Student: The target is the aklanonic acid methyl ester cyclase DnrD from Legionellaceae: MTNAIEKTVRRVFDEMWNQQNAALADELFSPKTSIHFSYDQAANLQDFKEALLQWYRAFPDLTHSIDDLFVSGDKVVTRWHGHGTHRNEFSGIPATGISVFYSGITIFRLDHNQQIAEAWVYSDLNDMITKMQQSQK

The starting nanobody, numbered sequentially along its chain, is: EVQLVESGGGLVQPGGSLRLSCTASGMTFSKYEMGWYRQAPGNQRELAATISSKGDTNYADSVKGRFTISRDKNTVYLQMNSLKPEDTAVYYCHLKLYNFFVEDRDYWGQGTQVTVSS

Predicted structure:
Amino acid sequence: MTNAIEKTVRRVFDEMWNQQNAALADELFSPKTSIHFSYDQAANLQDFKEALLQWYRAFPDLTHSIDDLFVSGDKVVTRWHGHGTHRNEFSGIPATGISVFYSGITIFRLDHNQQIAEAWVYSDLNDMITKMQQSQK
Amino acid sequence: EVQLVESGGGLVQPGGSLRLSCTASGMTFSKYEMGWYRQAPGNQRELAATISSKGDTNYADSVKGRFTISRDKNTVYLQMNSLKPEDTAVYYCHLKLYNFFVEDRDYWGQGTQVTVSS
Repeated sequence: MTNAIEKTVRRVFDEMWNQQNAALADELFSPKTSIHFSYDQAANLQDFKEALLQWYRAFPDLTHSIDDLFVSGDKVVTRWHGHGTHRNEFSGIPATGISVFYSGITIFRLDHNQQIAEAWVYSDLNDMITKMQQSQK
Repeated sequence: EVQLVESGGGLVQPGGSLRLSCTASGMTFSKYEMGWYRQAPGNQRELAATISSKGDTNYADSVKGRFTISRDKNTVYLQMNSLKPEDTAVYYCHLKLYNFFVEDRDYWGQGTQVTVSS
């Protein structure tokens, strides 16, 4: 259980994100997954996969790194950072060419199939958006 | 960059009709809500109508039954019937762009004047 659920989460970063493989989400996430990005906003699996494609297009060199990983029961907690170059439109902001850096913490809850049934994402991504907007001016 | 292009404003007599349209461009993968807000001189901008990407609508009480919002892909329409002098305002196209990872972003058109007068 512990090694298997840690492996699922490491593949989210190492493969899904870092190899730009959105289809892998079907293997790593429960079909009924709910991924929370704020108090009142959550993505289902299909919405999440569409968002991944937007990220890959906007930041073709995007990478995420796990800085810490903790396992407790059916939960995996990661502290992570990301970086990339803003090469295409993202959230309505045209390409700026700037380097972006951001960080966060994600809590993953895994099910008995070692798939992600639920996740909570906390990040400073709004600061990234502000820097991209300021770069336009 | 996101652009909203509005048309359809003008001068009309009380009881008349106008149809506003607004086309959005400059985003590739997004969930978004579109709508119309209005601002009369000396007043704050207020909601008139919204429509979600799934077609769910919402109307201000002051326009219910007289205004109809609809959409076709990236274009939103506001059919305004039984117009009253109180409907005189600048009408602004609005787009709320949802991104799960970051806060929602709001985009506004330049506004189109609607004047209801004899």

Tutor: Every structure and binding outcome here comes from prediction, and none from measurement.

Student: The first round changes the binder's Glu103 to Lys, in CDR3. The glutamate rests against target Asn126 and hydrogen-bonds to it through the backbone. Would the variant bind better or worse than the starting design?

Tutor: Far worse, by prediction, so the start remains the current lead. No reliable binding pose emerges. Lysine could keep a backbone bond, so its positive charge or extra length is the likelier problem.

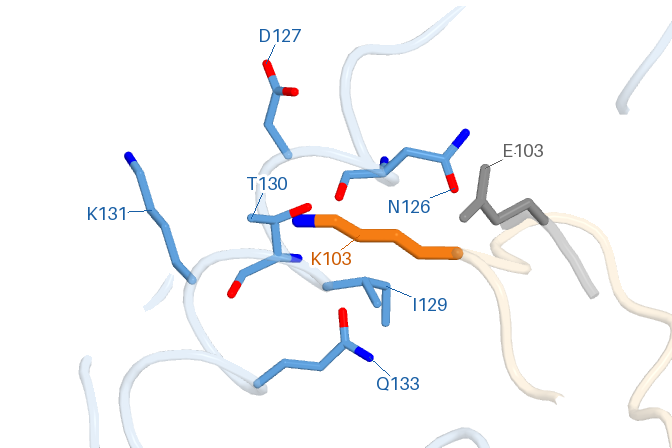
Glu103 to Lys laid onto the earlier pose near target Asn126 and Asp127, with the old side chain gray, the new one orange and target residues blue. Throughout, dashed lines are the polar contacts of just the one model drawn; the text follows the consensus of the predictions, so the two can differ.

Student: Would you expect that same Glu103 to Asp to help the binder engage the target?

Tutor: Predicted engagement seems unaffected, and the lead stays. Aspartate keeps the charge and the Asn126 contacts, adding a hydrogen bond there. Binder Phe101 loses target Trp17 and Phe48 while gaining Phe90, so gains and losses may cancel.

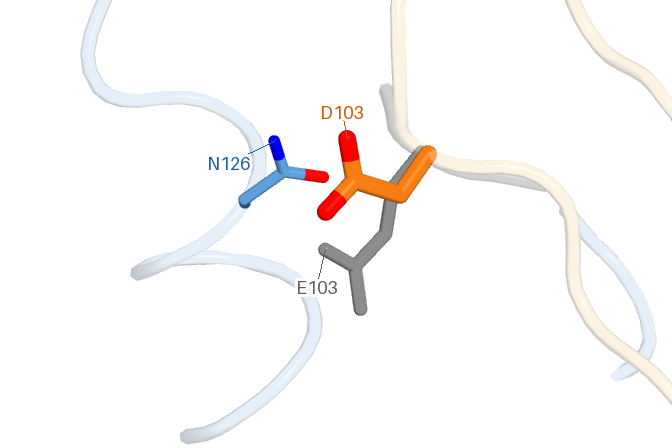
Glu103 to Asp beside target Asn126.

Student: Next come Phe101 to Val and Glu103 to His. Phe101 nestles among target Trp17, Phe37, Phe48, Ala51, Trp55 and Leu125. Stronger binder, weaker binder or no change?

Tutor: A much weaker binder is predicted, with no dependable pose. Valine may underfill that hydrophobic pocket, but the acid by Asn126 goes too, so either could be responsible.

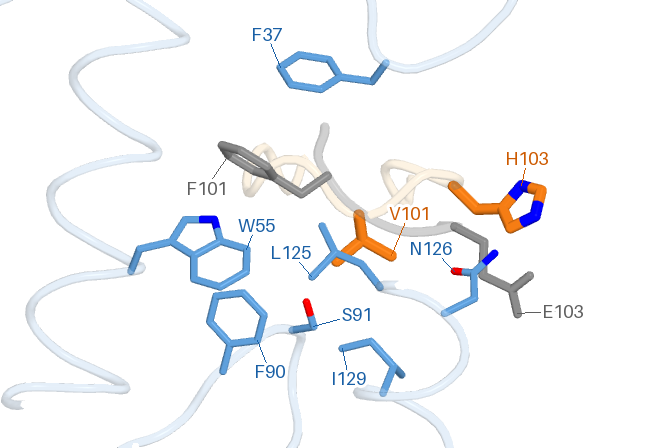
Phe101 to Val and Glu103 to His, with target Phe37, Trp55, Leu125 and Asn126.

Student: What about Leu97 to Pro with Phe101 to Leu? Leu97, also in CDR3, leans on Ser91 in a target loop. Better or worse than the current lead?

Tutor: Predicted to be far worse, without a credible pose. Proline could distort CDR3, and leucine lacks the ring's broad surface. This pairing cannot separate those effects.

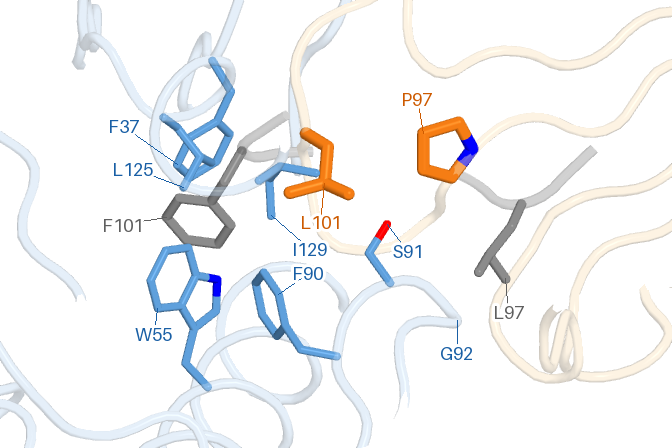
Leu97 to Pro and Phe101 to Leu, with target Ser91, Phe37 and Trp55.

Student: In CDR3, Tyr98 has no steady target contact, while Asp104 hydrogen-bonds to target Gln41. Should Tyr98 to Lys with Asp104 to Ser help?

Tutor: No, it is expected to hinder engagement, and the pose becomes uncertain. Serine may not reach Gln41, or the tyrosine may support the loop's shape.

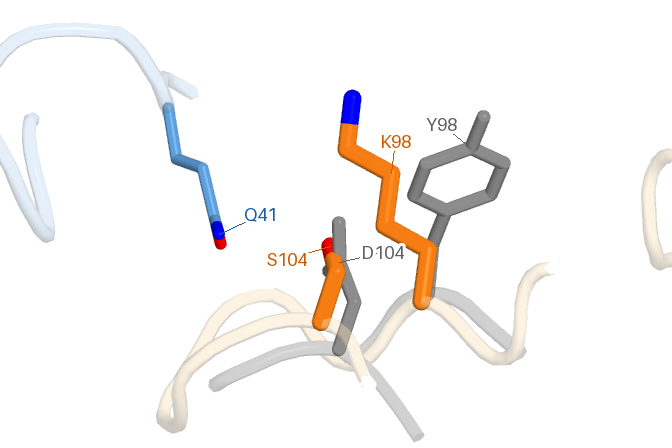
Tyr98 to Lys and Asp104 to Ser, with target Gln41.

Student: How would you sort Phe100 to Lys with Arg105 to His? Phe100 covers target Phe37, Ala43 and Asp47. Arg105 lies against target Ser91 and Ile93, hydrogen-bonding to the Ser91 backbone.

Tutor: As a much weaker binder in the prediction, with no trustworthy pose. Despite nearby Asp47, lysine probably suits this largely nonpolar patch poorly, and histidine lacks arginine's reach. Either could matter.

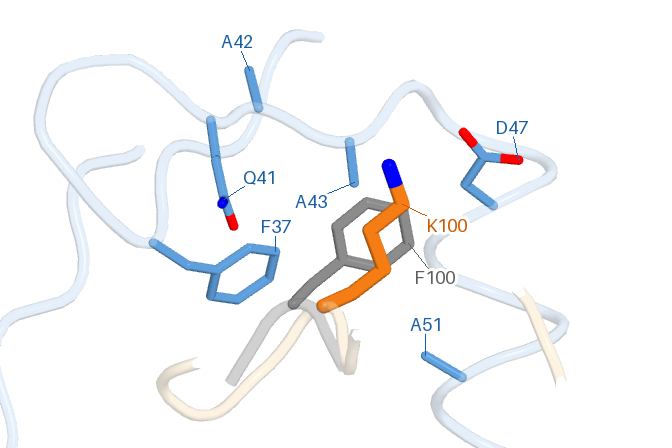
Phe100 to Lys, with target Phe37, Ala43 and Asp47.

Student: Tyr107, at the end of CDR3, also hydrogen-bonds to the target's Ser91 backbone. Is Tyr107 to Glu better or worse?

Tutor: Its predicted binding is worse, and it finds no settled pose. Tyrosine's hydroxyl can donate a hydrogen bond to a backbone carbonyl, whereas charged glutamate cannot, which may explain the loss.

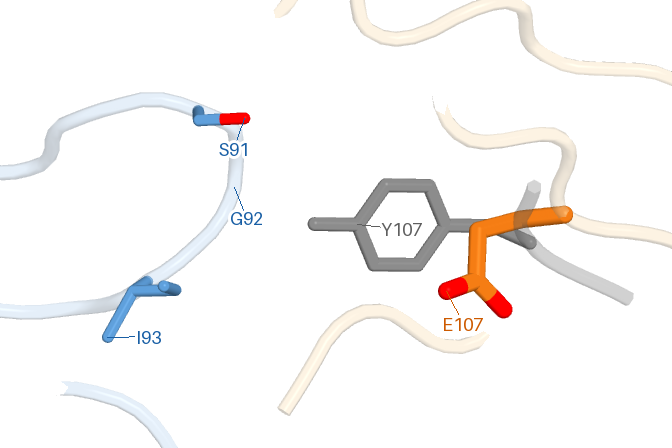
Tyr107 to Glu, with target Ser91, Gly92 and Ile93.

Student: Would Leu97 to Lys with Phe100 to Leu help? Those are the residues on target Ser91 and the Phe37 patch.

Tutor: No, modelled engagement falls sharply, and no convincing pose appears. Leucine preserves the nonpolar character at 100, so I suspect the charge at 97, though neither mutation is isolated.

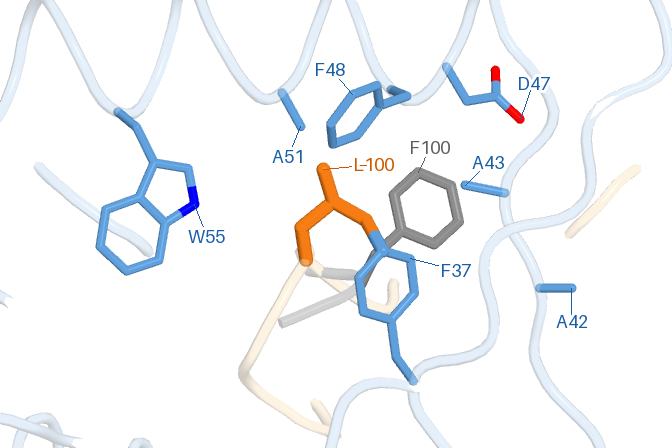
Phe100 to Leu, with target Phe37, Ala43 and Asp47.

Student: In CDR1, Met27 only grazes target Glu89. Thr28 hydrogen-bonds to target Arg57 and Glu89, with a backbone bond to Glu89 too. Which bin takes Met27 to Phe with Thr28 to Ile?

Tutor: No change in predicted binding, so the start still leads. Phe27 also just grazes Glu89. Ile28 gives up the hydroxyl's bonds but packs against Arg57 and keeps the backbone bond, suggesting that the hydroxyl is dispensable.

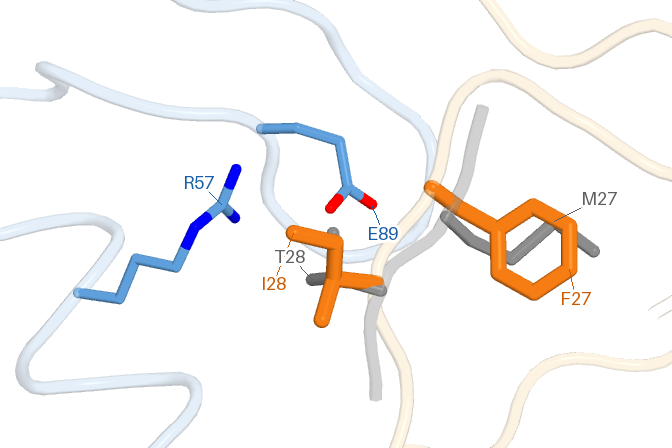
Met27 to Phe and Thr28 to Ile, with target Arg57 and Glu89.

Student: Tyr32, in CDR1, makes no lasting target contact. Would Tyr32 to Asn bind better or worse?

Tutor: Better, the prediction says, and it becomes the current lead. Asn32 makes no lasting contact either. Binder Asn99 now meets target Phe90, and binder Phe29 loosens from target Gln54. The loops may settle differently, but the contacts do not really explain the gain.

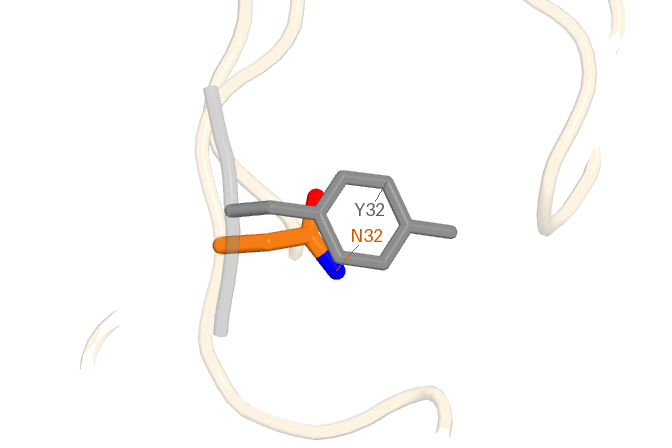
Tyr32 to Asn, with no target residue close enough to draw.

Student: On that lead, would you expect Asn99 to Gly with Glu103 to Asp to help? They give up the side chains on target Phe90 and Asn126.

Tutor: Yes, they should help predicted binding, and both carry forward. Gly99 barely brushes target Phe37, while Asp103 again adds a hydrogen bond to Asn126. Binder Phe100 gains target Ala51, and Phe101 trades Ala51 for Val121. Aspartate alone was neutral earlier, so glycine's flexibility may help seat CDR3, although the background differs now.

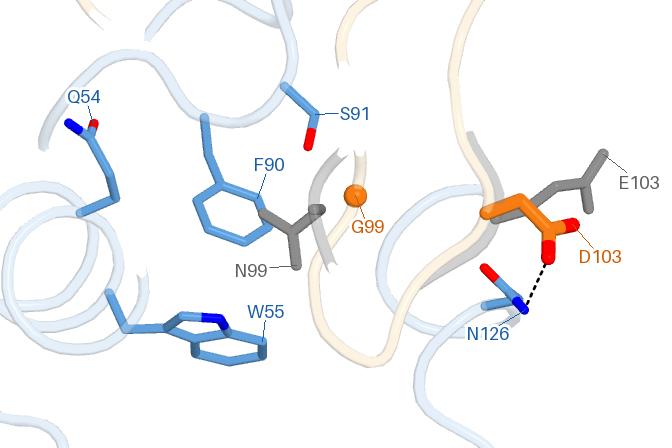
Asn99 to Gly and Glu103 to Asp, with target Phe90 and Asn126.

Student: Now sort Phe29 to Ser with Phe100 to Ile. Phe29 hardly touches target Gln54, and Phe100 sits on target Phe37, Ala43, Asp47 and Ala51.

Tutor: A stronger binder by prediction, and the new lead. Ser29 remains marginal, and Ile100 covers the same patch, so a ring appears unnecessary there. Binder Arg105 gains packing and a hydrogen bond with target Gln133, and binder Glu1 meets target Pro94, while Thr28 loses its bond to Arg57. A small shift in seating may be responsible, but neither mutation can take sole credit.

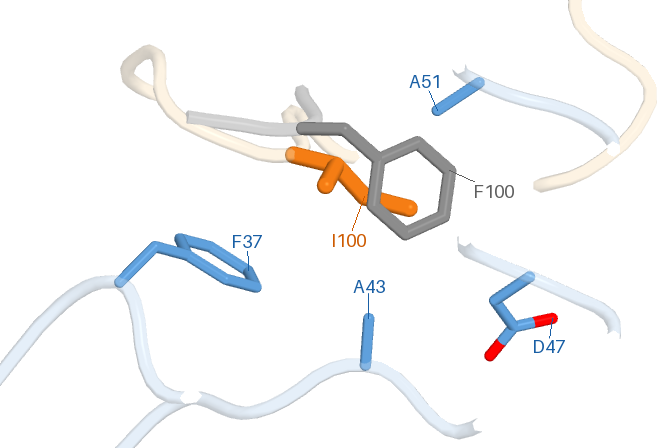
Phe100 to Ile, with target Phe37, Ala43, Asp47 and Ala51.

Student: Gly99 skims target Phe37, and Phe101 now contacts target Ile35, Phe37, Phe48 and Val121. Is Gly99 to Asn with Phe101 to Met better or worse?

Tutor: Neither; predicted binding is about the same, and the lead stays. Asn99 barely reaches target Phe90 and Ser91. Met101 keeps Phe37 and Phe48, swapping Ile35 and Val121 for Trp17 and Trp55, and Thr28 regains its Arg57 bond. Long, flexible methionine seems able to occupy the pocket.

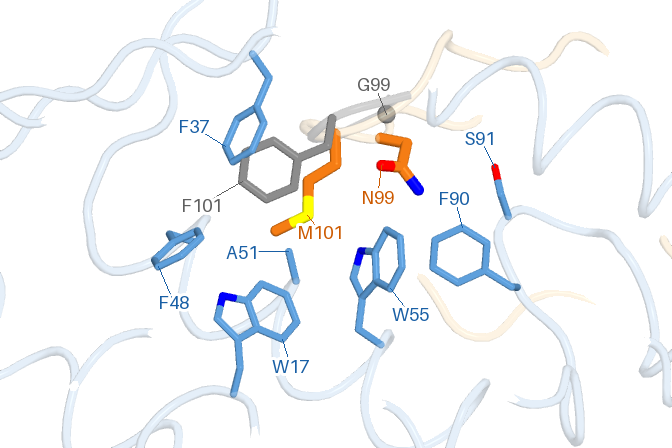
Gly99 to Asn and Phe101 to Met, with target Trp17, Phe37, Phe48, Trp55 and Phe90.

Student: Thr57, in the binder's CDR2, has no steady target contact. Would Thr57 to Ile help?

Tutor: Engagement looks unaffected in the model, so it is not kept. Ile57 also stays off the target, which probably explains why. A new salt bridge between binder Lys31 and target Glu50 brings no evident gain.

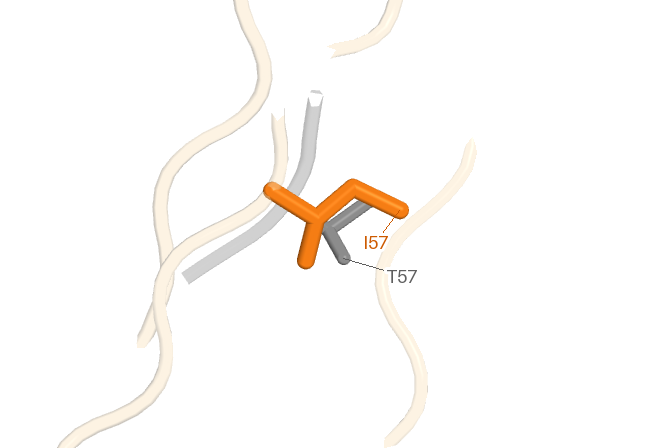
Thr57 to Ile, with no target residue near enough to show.

Student: Where does Lys54 to Arg with Phe101 to Met fall? Lys54, in CDR2, has no steady target contact, and Phe101 fills the pocket by Phe37 and Phe48.

Tutor: Among the weaker binders, as predicted here. Arg54 stays off the target, and Met101 touches the same residues as before. Perhaps Asn99 offset a cost of methionine earlier, or arginine hurts indirectly; the contacts cannot say.

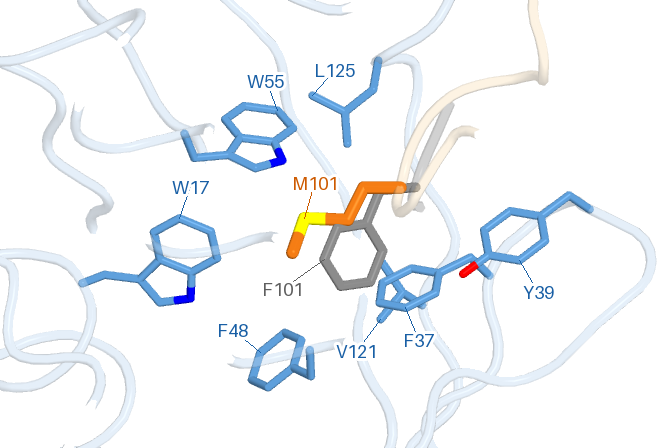
Phe101 to Met, with target Trp17, Phe37, Phe48 and Trp55.

Student: Which design comes out best overall?

Tutor: The one carrying Phe29 to Ser, Tyr32 to Asn, Asn99 to Gly, Phe100 to Ile and Glu103 to Asp. It is predicted to bind far better than the start, with moderate confidence in its interface: EVQLVESGGGLVQPGGSLRLSCTASGMTSSKNEMGWYRQAPGNQRELAATISSKGDTNYADSVKGRFTISRDKNTVYLQMNSLKPEDTAVYYCHLKLYGIFVDDRDYWGQGTQVTVSS

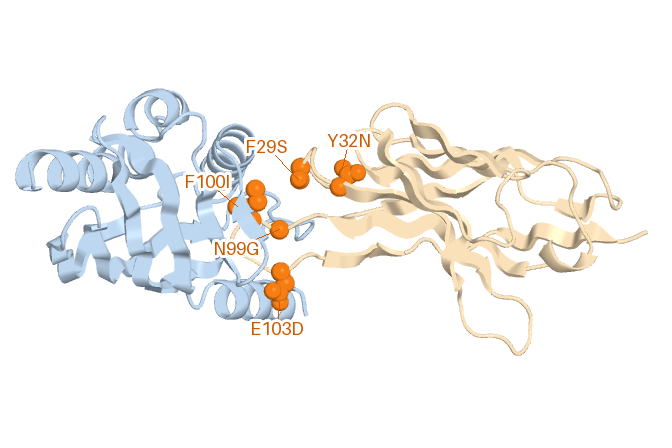
The whole final complex, with the target pale blue, the binder pale orange and side chains that differ from the start as orange spheres.

Student: So what does this target want from a binder?

Tutor: The predictions favor a hydrophobic CDR3 tip with polar anchors around it. Binder Ile100 covers target Phe37, Ala43 and Ala51, Phe101 fills the pocket by Phe48, and Val102 rests on helical Leu125 and Ile129. An acid at 103 suits target Asn126. Arg105 and Tyr107 hydrogen-bond to the target's Ser91 backbone, with Leu97 packed alongside. In CDR1, Thr28 holds target Glu89 and Lys31 pairs with target Asp47. Small residues at 29, 32 and 99 accompany the gains.

The predictions argue against lysine at 103 and glutamate at 107. Proline or lysine at 97, lysine at 100 and smaller aliphatic residues at 101 also look risky, though those appear only in paired mutations.